# Changing a minibinder against a YCII-related protein

The target is a YCII-related domain-containing protein from Smittium culicis, possibly a single domain of it.

Target sequence: MNISSRLVRPAASVFQRAVFAAKPKFVTATRSNFSTSTSLLTSDKFFHVKIKDYTDLNCFERRMKVRDSHLKKLKPLLDNKTVVFGGALVGSGTNDSTTTMIGSVLVFRAETEANVRSILESDLYAKNNVWDMSTLEISEIKPILN

Starting binder: MSEYAKKLKRRLRKLYKKNPDLMFKVAEEEVKKASPSEKRKIRYLVQQVTMEMYEEMKANKKGKNQ

Predicted structure:
């Protein structure tokens, strides 16, 4: 069932509450913003996140020490689509395949930037001084998804 | 990898096996002397050694190790 069908029909009340509250009905005039279907405040948005690691030589060991636990906590967020994408940010070596890990990139599905920031601040990489949170960049994005 | 980098990596691995703090101390001393391009190579080698040591320790222990 595609986006078009739900326009609609109050299926899952969580989504339906956001999409088809009486107020937003006249919003569906022409625009195909229905991909959000929940243009009310409960609509999910997508946020690109970039965070650098600290640059001291010990940082990578702090990362390795908590990495398994970090990934374990990330899995339910990946499973429920709160995190859509994640990966290590790498810096290039000279002209070969050598690379260094220098941070992380994530894409979140969330209602607000504040929700994203809260999740990041509770992450083990933030709590263990792997991520330099002063470098945090959060940007709302409009993904090209099918 | 240059001959300098290969020698440094072997040295850093030996130091880490004795005491990780010793490896980091020596690596910091090397970084202070290094040109910008050498600093990047040293940082890379430290990350590579650290990852390798964690993987070896995980493989050798029965239980989980971080």
């Amino acid at each position: 069932m595609n986006i078009s069908s739900r326009l609609v029909r109050p299926a899952a009340s969580v989504f339906q509450r956001a999409v088809f509250a009486a107020k937003p009905k006249f919003v569906t005039a022409t625009r195909s913003n229905f991909s959000t279907s929940t243009s009310l405040l409960t609509s999910d948005k997508f946020f690109h996140v970039k965070i650098k690691d600290y640059t001291d030589l010990n940082c990578f060991e702090r990362r390795m020490k908590v990495r398994d636990s970090h990934l374990k906590k990330l899995k339910p967020l990946l499973d429920n689509k709160t995190v859509v994408f994640g990966g290590a940010l790498v810096g290039s070596g000279t002209n070969d395949s050598t690379t260094t890990m220098i941070g992380s990139v994530l894409v979140f599905r969330a209602e607000t930037e504040a929700n994203v920031r809260s999740i990041l601040e509770s992450d083990l990489y933030a709590k263990n001084n792997v991520w330099d949170m002063s470098t945090l960049e959060i940007s709302e994005i409009k993904p090209i998804l099918n | 990898m240059s001959e300098y980098a290969k020698k440094l990596k072997r040295r850093l691995r030996k130091l880490y096996k004795k005491n990780p703090d010793l490896m980091f101390k020596v690596a910091e001393e090397e970084v202070k002397k290094a040109s910008p391009s050498e600093k990047r190579k040293i940082r890379y080698l430290v990350q590579q050694v650290t990852m390798e040591m964690y993987e070896e320790m995980k493989a050798n222990k029965k239980g989980k190790n971080q």

All structures and outcomes here are computer predictions, and none has been confirmed by experiment.

## Step 1: F24Y, E28D, N65Q

In the binder's second helix, F24 rests against target L57, N58 and E61, while E28 grazes target L57 and N58. Binder N65, in a loop, makes no lasting contact. With these changes, the binder is predicted to bind about as before, so the starting design remains the running best.

Binder Y24 keeps the ring's packing and adds a hydrogen bond to target E61, as does Y54. Binder K58, however, now lies near the positive target R67, which may offset those gains.

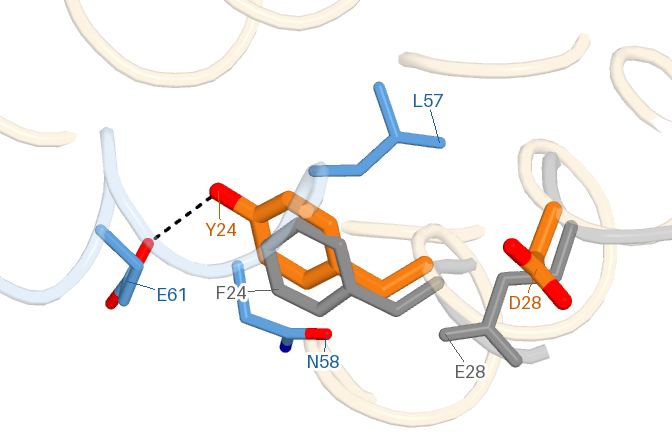
F24Y and E28D beside target L57, N58 and E61, with old side chains gray, new ones orange and target residues blue. The close-ups each come from a single predicted structure, whose polar contacts are dashed; some don't hold up in repeat predictions, and the text doesn't count them.

## Step 2: Y16N, P20R, Y44T, K58R

Binder Y16, in the first helix, hydrogen-bonds to target E61, which P20 skims. In the third helix, Y44 covers target T98, T99 and T100, and K58 forms a salt bridge with target D68. After these changes, the binder is expected to hold on more loosely than the running best.

The pose shifts. Binder R20 pairs with target E61, but N16 loses contact, R58 loses the salt bridge and T44 packs only against target T100. The new charge pair apparently cannot repay these losses.

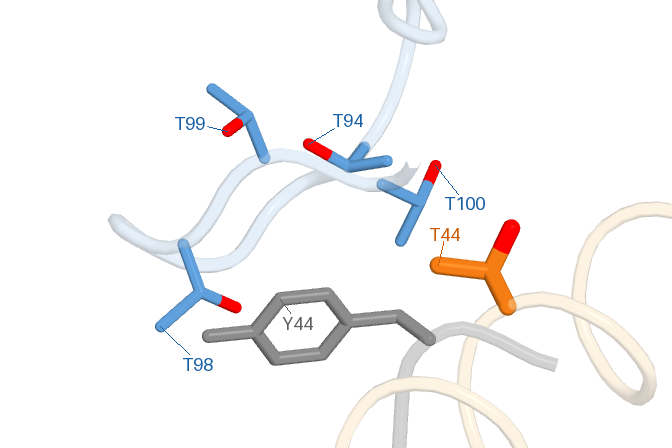
Y44T with target T94, T98, T99 and T100.

## Step 3: Y16L, A27L, Q47Y

Binder Y16 bonds to target E61, and A27 brushes target L57. In the third helix, Q47 lies against target F60 and T100 and hydrogen-bonds to the M101 backbone. Consider this trio, which is predicted to worsen binding greatly.

No reliable pose emerges, so contacts cannot explain the result. Leucine cannot replace tyrosine's hydrogen bond and might be crowded where alanine sat.

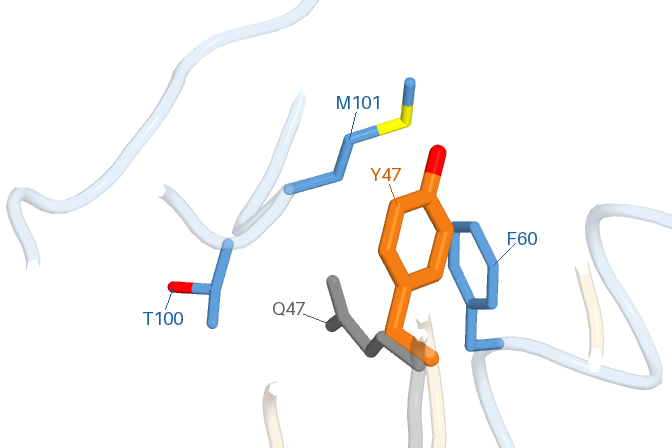
Q47Y, overlaid on the earlier pose, with target F60, T100 and M101.

## Step 4: Y44H, Q47H, Y54A

Along the binder's third helix, Y44 covers target T98 to T100, Q47 meets target F60, T100 and M101, and Y54 lies across target E61, M64 and K65. This variant is predicted to bind far more loosely.

Its placement is uncertain. Alanine removes a whole aromatic ring, a plausible cost, but the histidines may also contribute.

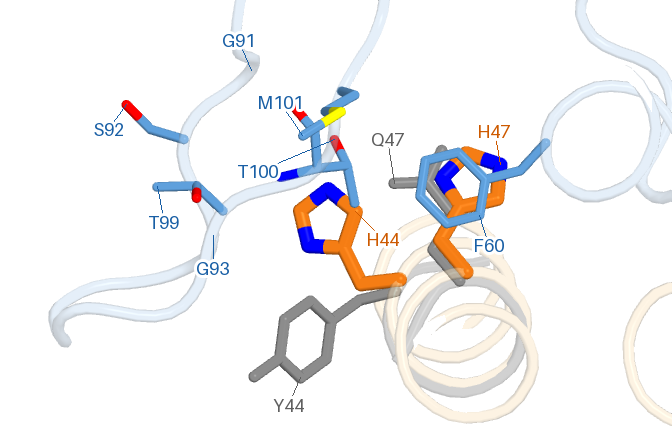
Y44H and Q47H, overlaid on the earlier pose, near target F60 and T99 to M101.

## Step 5: A27E, Y44F, Y54I

Binder A27 is at the edge of target L57, Y44 on the target's threonines, and Y54 on target E61, M64 and K65. After these changes, the modelled hold is much looser than that of the running best.

There is no dependable pose to inspect. Phenylalanine keeps the ring, so a charge beside the target's leucine and the smaller isoleucine are likelier suspects.

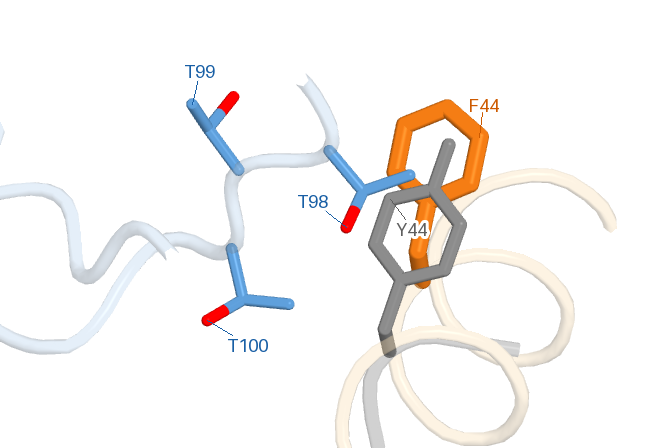
Y44F with target T98, T99 and T100.

## Step 6: Y16N, A27M, E28Y, Y44H

Binder Y16 bonds to target E61, A27 and E28 lightly touch target L57, and Y44 covers target T98 to T100. Consider these changes, which are expected to weaken binding sharply.

The complex is again unresolved. Shrinking contact tyrosines while enlarging peripheral residues may spoil the fit.

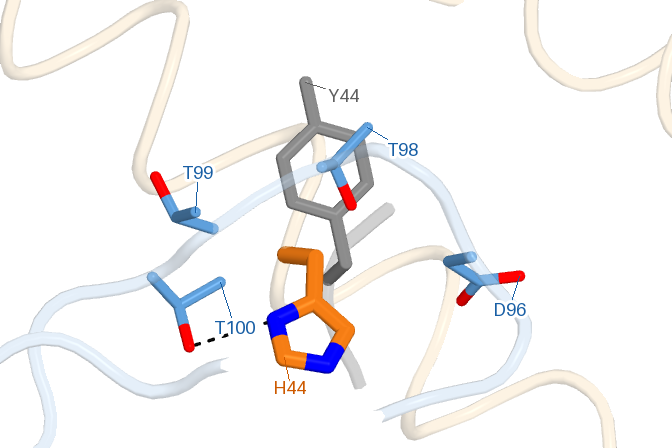
Y44H with target D96, T98, T99 and T100.

## Step 7: Y16I, E28D, Y54W, N65Q

Binder Y16 and Y54 both touch target E61, with Y54 also on target M64 and K65. Binder E28 is peripheral, and N65 has no steady partner. Once these changes are made, predicted binding is looser.

Binder I16 loses contact, and W54 keeps target M64 and K65 but leaves E61. Since E28D and N65Q also appear in the neutral first step, the tyrosine replacements are the likelier cause.

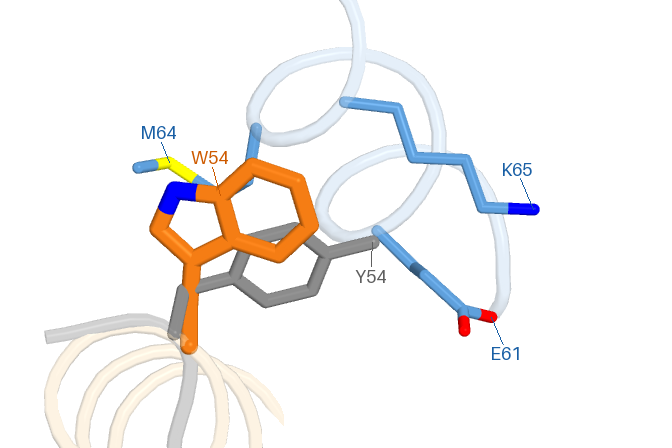
Y54W with target E61, M64 and K65.

## Step 8: F24L, V46P, Q47N, K58R

Binder F24 rests on target L57, N58 and E61, and V46 grazes target L57. Binder Q47 bonds to the target's M101 backbone, and K58 pairs with target D68. After these changes, the binder is predicted to hold on far more loosely than the running best.

No trustworthy pose results. Proline lacks the backbone NH that a helix needs, so it may distort the third helix, although the other changes could matter too.

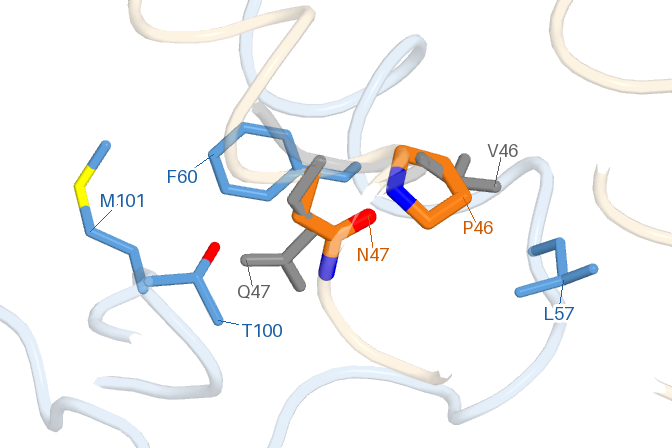
Q47N and V46P with target L57, F60, T100 and M101.

## Step 9: Y16W, Q47Y, M51Q, Q66Y

Binder Y16 bonds to target E61, Q47 and M51 share target F60, and the terminal Q66 has no regular contact. Consider this set, which tends to worsen modelled binding.

Binder Y47 preserves glutamine's contacts, including the backbone bond to target M101, and Y44 gains a bond to target T98. Binder W16 touches target E61 without hydrogen-bonding, while Q51 puts a polar amide against target F60. Either could account for the decline.

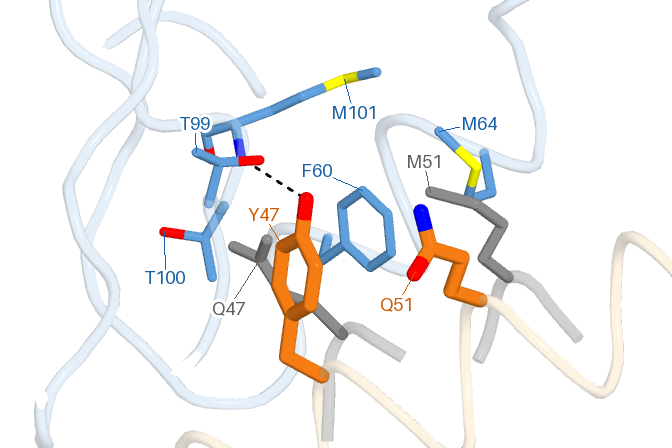
Q47Y and M51Q with target F60, M64 and T99 to M101.

## Step 10: A27P, R43K, Q47N, Y54L

Binder A27 skims target L57, while R43 lies against that leucine and hydrogen-bonds to the target's T55 backbone. Binder Q47 reaches target M101, and Y54 covers target E61, M64 and K65. This variant is expected to bind much more loosely.

The prediction settles on no clear pose. A proline within the second helix, combined with shorter interface side chains, could disturb both fold and fit.

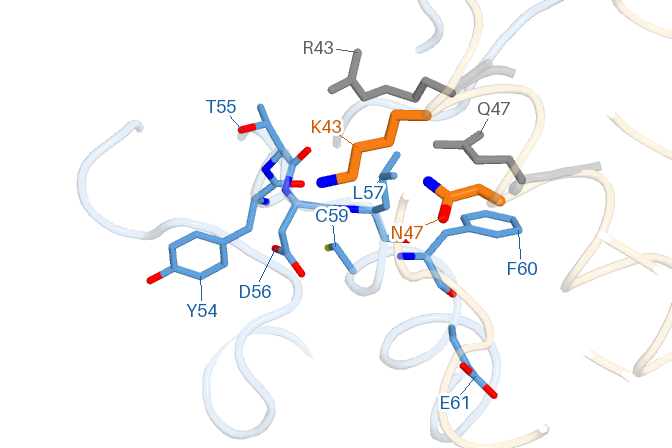
R43K and Q47N, overlaid on the earlier pose, near target T55, L57 and F60.

## Step 11: F24L, E28A, Q47H, K58E

Binder F24 and, lightly, E28 touch target L57 and N58. Binder Q47 meets target F60, T100 and M101, and K58 pairs with target D68. After these changes, the computed hold is far weaker than that of the running best.

Without a reliable pose, the cause stays open. Glutamate would turn the attraction to target D68 into repulsion, which seems a likely contributor.

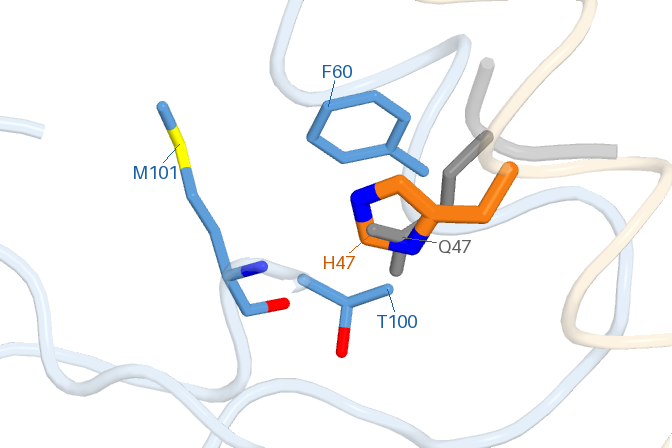
Q47H with target F60, T100 and M101.

## Step 12: E28D, R43Q, K58N

Binder E28 is at the interface rim, R43 bonds to the target's T55 backbone, and K58 pairs with target D68. Consider these changes, which are predicted to worsen binding.

Binder Q43 still rests on target L57 but loses the hydrogen bond, and N58 loses contact altogether. Long, positive side chains probably suit these sites because they can reach a backbone oxygen and a carboxylate.

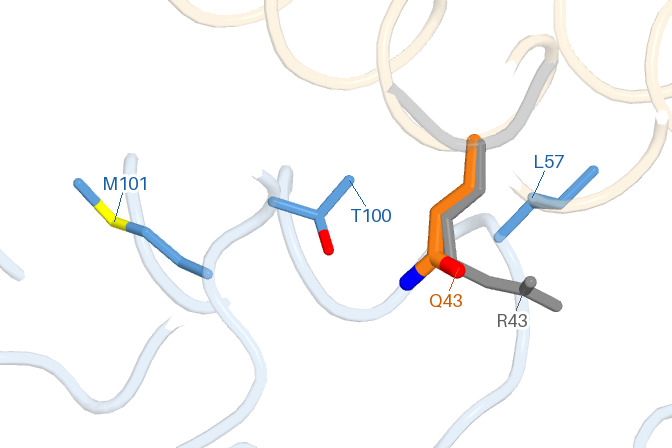
R43Q, with the old binder overlaid on the new pose, near target L57, T100 and M101.

## Step 13: M1A, E28A, Q47D

Binder M1 has no steady contact, E28 grazes target L57 and N58, and Q47 bonds to the target's M101 backbone. Once these are changed, the binder is predicted to bind more loosely.

Binder D47 stays against target F60 and T100 but loses the backbone bond, and Y44 slips off target T98. Aspartate is short and normally cannot donate a hydrogen bond, which may explain the loss.

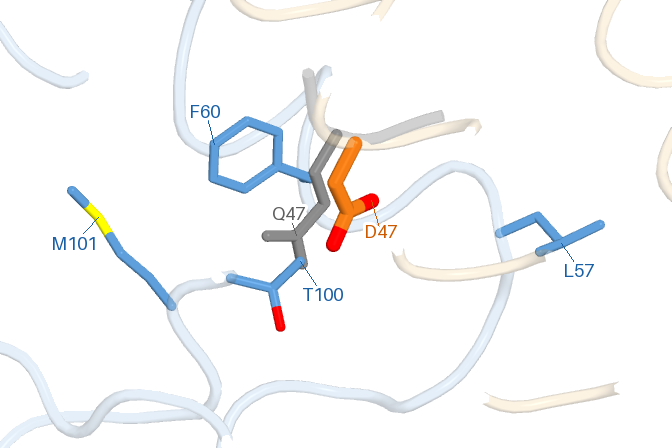
Q47D with target L57, F60, T100 and M101.

## Step 14: Y16N, P20A, F24L, Y54K

Binder Y16, F24 and Y54 all contact target E61, and P20 brushes it. After these changes, the binder is expected to hold on far more loosely than the running best.

No pose is convincing. The changes strip the aromatic rings from around the target's helix, probably removing too much packing surface.

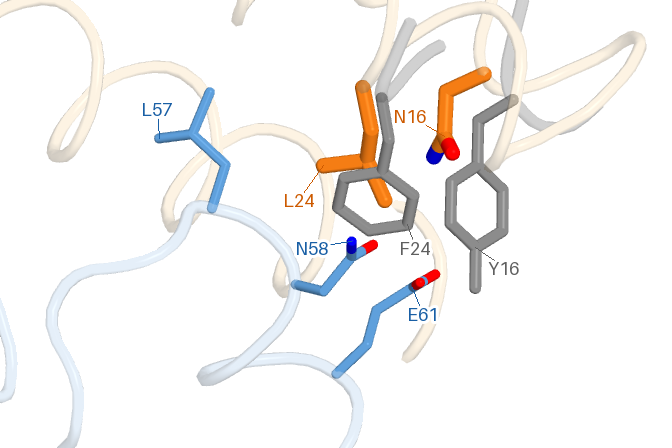
F24L and Y16N with target L57, N58 and E61.

## Step 15: Y4K, E28N, T50I, N60G

Binder T50, in the third helix, sits against target F60 and E61. Binder E28 is peripheral, and Y4 and N60 have no lasting contact. Consider this set, which is predicted to improve binding greatly. It becomes the running best, with all four changes carried forward.

Binder I50 extends the packing to target M64, and Y16 now packs against target E61 as well as bonding to it. Isoleucine replaces a hydroxyl with hydrocarbon, which suits the target's phenylalanine and methionine. It is the likeliest contributor, though it is not tested alone.

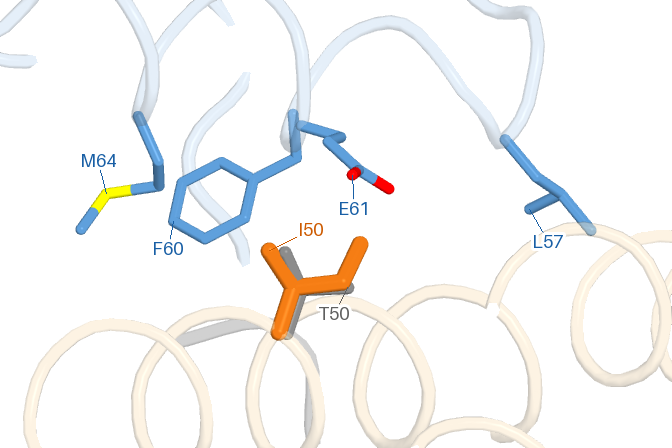
T50I with target L57, F60, E61 and M64.

## Step 16: N28E, I50T, M51R, Y54M

Binder N28 skims target L57, I50 and M51 share target F60, and Y54 spans target E61, M64 and K65. This variant, which restores positions 28 and 50, is predicted to bind more loosely than the running best.

Binder E28 now packs against target L57, but T50 loses target M64, and M54 and Y16 stop packing against target E61. Binder R51 brings a charge beside target F60. The result fits a preference for nonpolar packing here, without singling out one change.

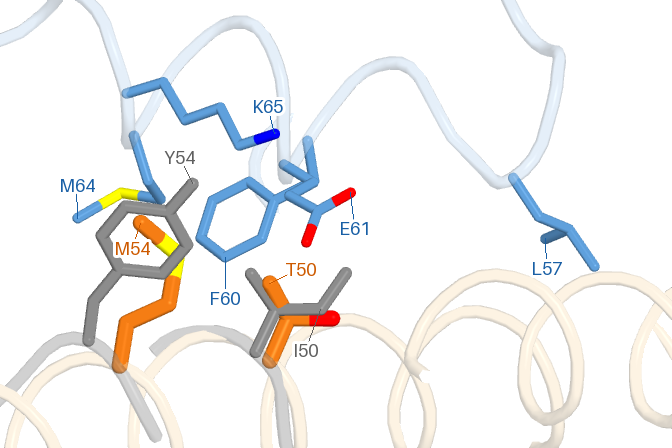
Y54M and I50T with target F60, E61, M64 and K65.

## Step 17: V31H, R40K, K41M

Binder V31, in the second helix, just reaches target L57. In the third helix, R40 hydrogen-bonds to target T94, and K41 brushes target N95. After these changes, the binder is predicted to hold on more tightly than the running best, and all three are carried forward.

Binder H31 packs against target L57, while K40 and M41 make no steady contact. The ring's greater reach may supply the gain, and the bond to target T94 appears dispensable.

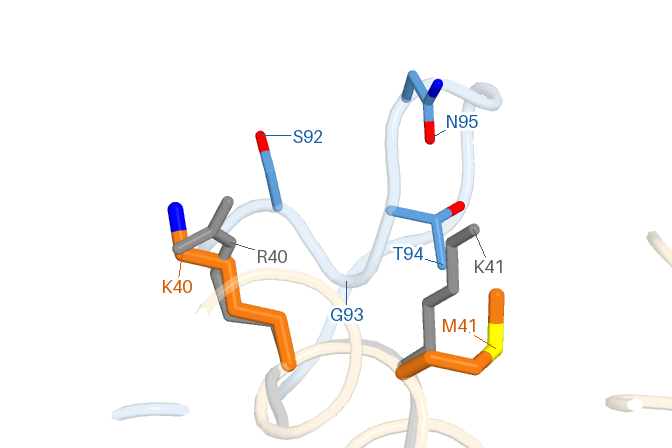
R40K and K41M with target S92, G93, T94 and N95.

## Step 18: Y16D, M41S, R43I, Y54V

Binder Y16 bonds to target E61, and M41 has no steady partner. Binder R43 contacts target T55 and L57, and Y54 now rests on target M64 and K65. Consider these changes, which are expected to worsen binding severely.

The pose shifts. Binder D16 loses contact, I43 gives up target T55, V54 trades target K65 for I3, and K58 parts from target D68. Repulsion between the new aspartate and target E61 may compound these losses.

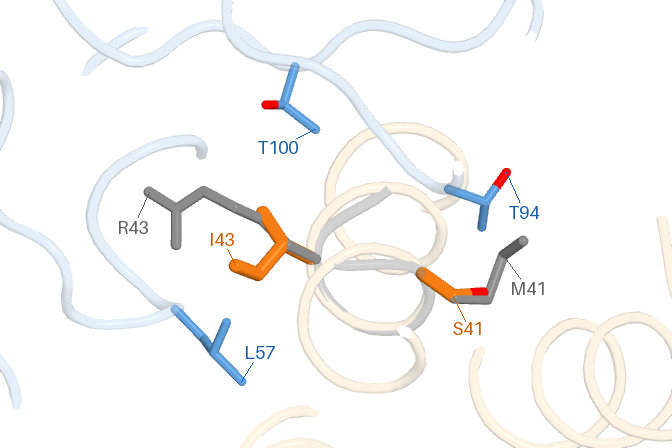
R43I and M41S, with the old binder overlaid on the new pose, near target L57, T94 and T100.

## Step 19: I42F, R43I, Y54R

Binder I42 grazes target L57, R43 bonds to the target's T55 backbone, and Y54 covers target M64 and K65. Once these changes are made, predicted binding is much looser.

Binder F42 packs against target L57, R54 keeps tyrosine's partners and bonds to the target's M64 backbone, and N28 bonds to target N58. Binder I43, however, loses target T55 and only skims target L57 and T100. That loss, or arginine's charge near target K65, may outweigh the gains, but the contacts do not fully explain so large a drop.

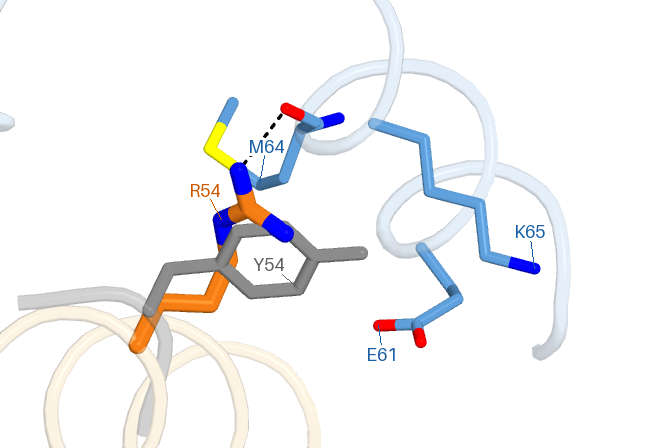
Y54R with target E61, M64 and K65.

## The resulting design

The best design overall comes from step 17 and carries Y4K, E28N, V31H, R40K, K41M, T50I and N60G. Its interface is confidently modelled, and it is predicted to bind far better than the starting design.

Final binder: MSEKAKKLKRRLRKLYKKNPDLMFKVANEEHKKASPSEKKMIRYLVQQVIMEMYEEMKAGKKGKNQ

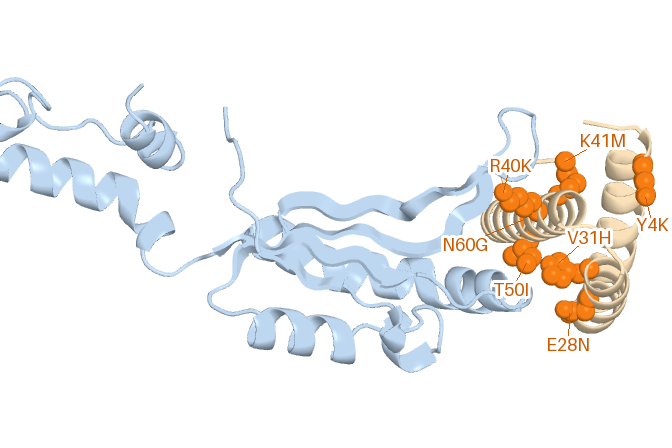
The final complex, with the target pale blue, the binder pale orange and the changed side chains as orange spheres.

## What this target wants

The predictions favor nonpolar packing against the target's helix and the loop before it. Binder I50 and M51 cover target F60, with I50 also reaching target M64, while F24 and H31 meet target L57. Tyrosine appears to be tolerated at binder position 24. The favored designs also keep tyrosines at binder position 44, over target T98 to T100, and position 54, over target M64 and K65.

Around this packing, they favor long polar side chains: binder Y16 bonding to target E61, R43 to the target's T55 backbone, Q47 to the target's M101 backbone, and K58 pairing with target D68.

The predictions argue against shortening these side chains, replacing the contact rings with smaller residues, putting polar groups at binder positions 50 and 51, placing acids opposite target E61 or D68, and inserting prolines within helices. Because every step combines changes, these preferences are inferred from patterns and are not isolated effects.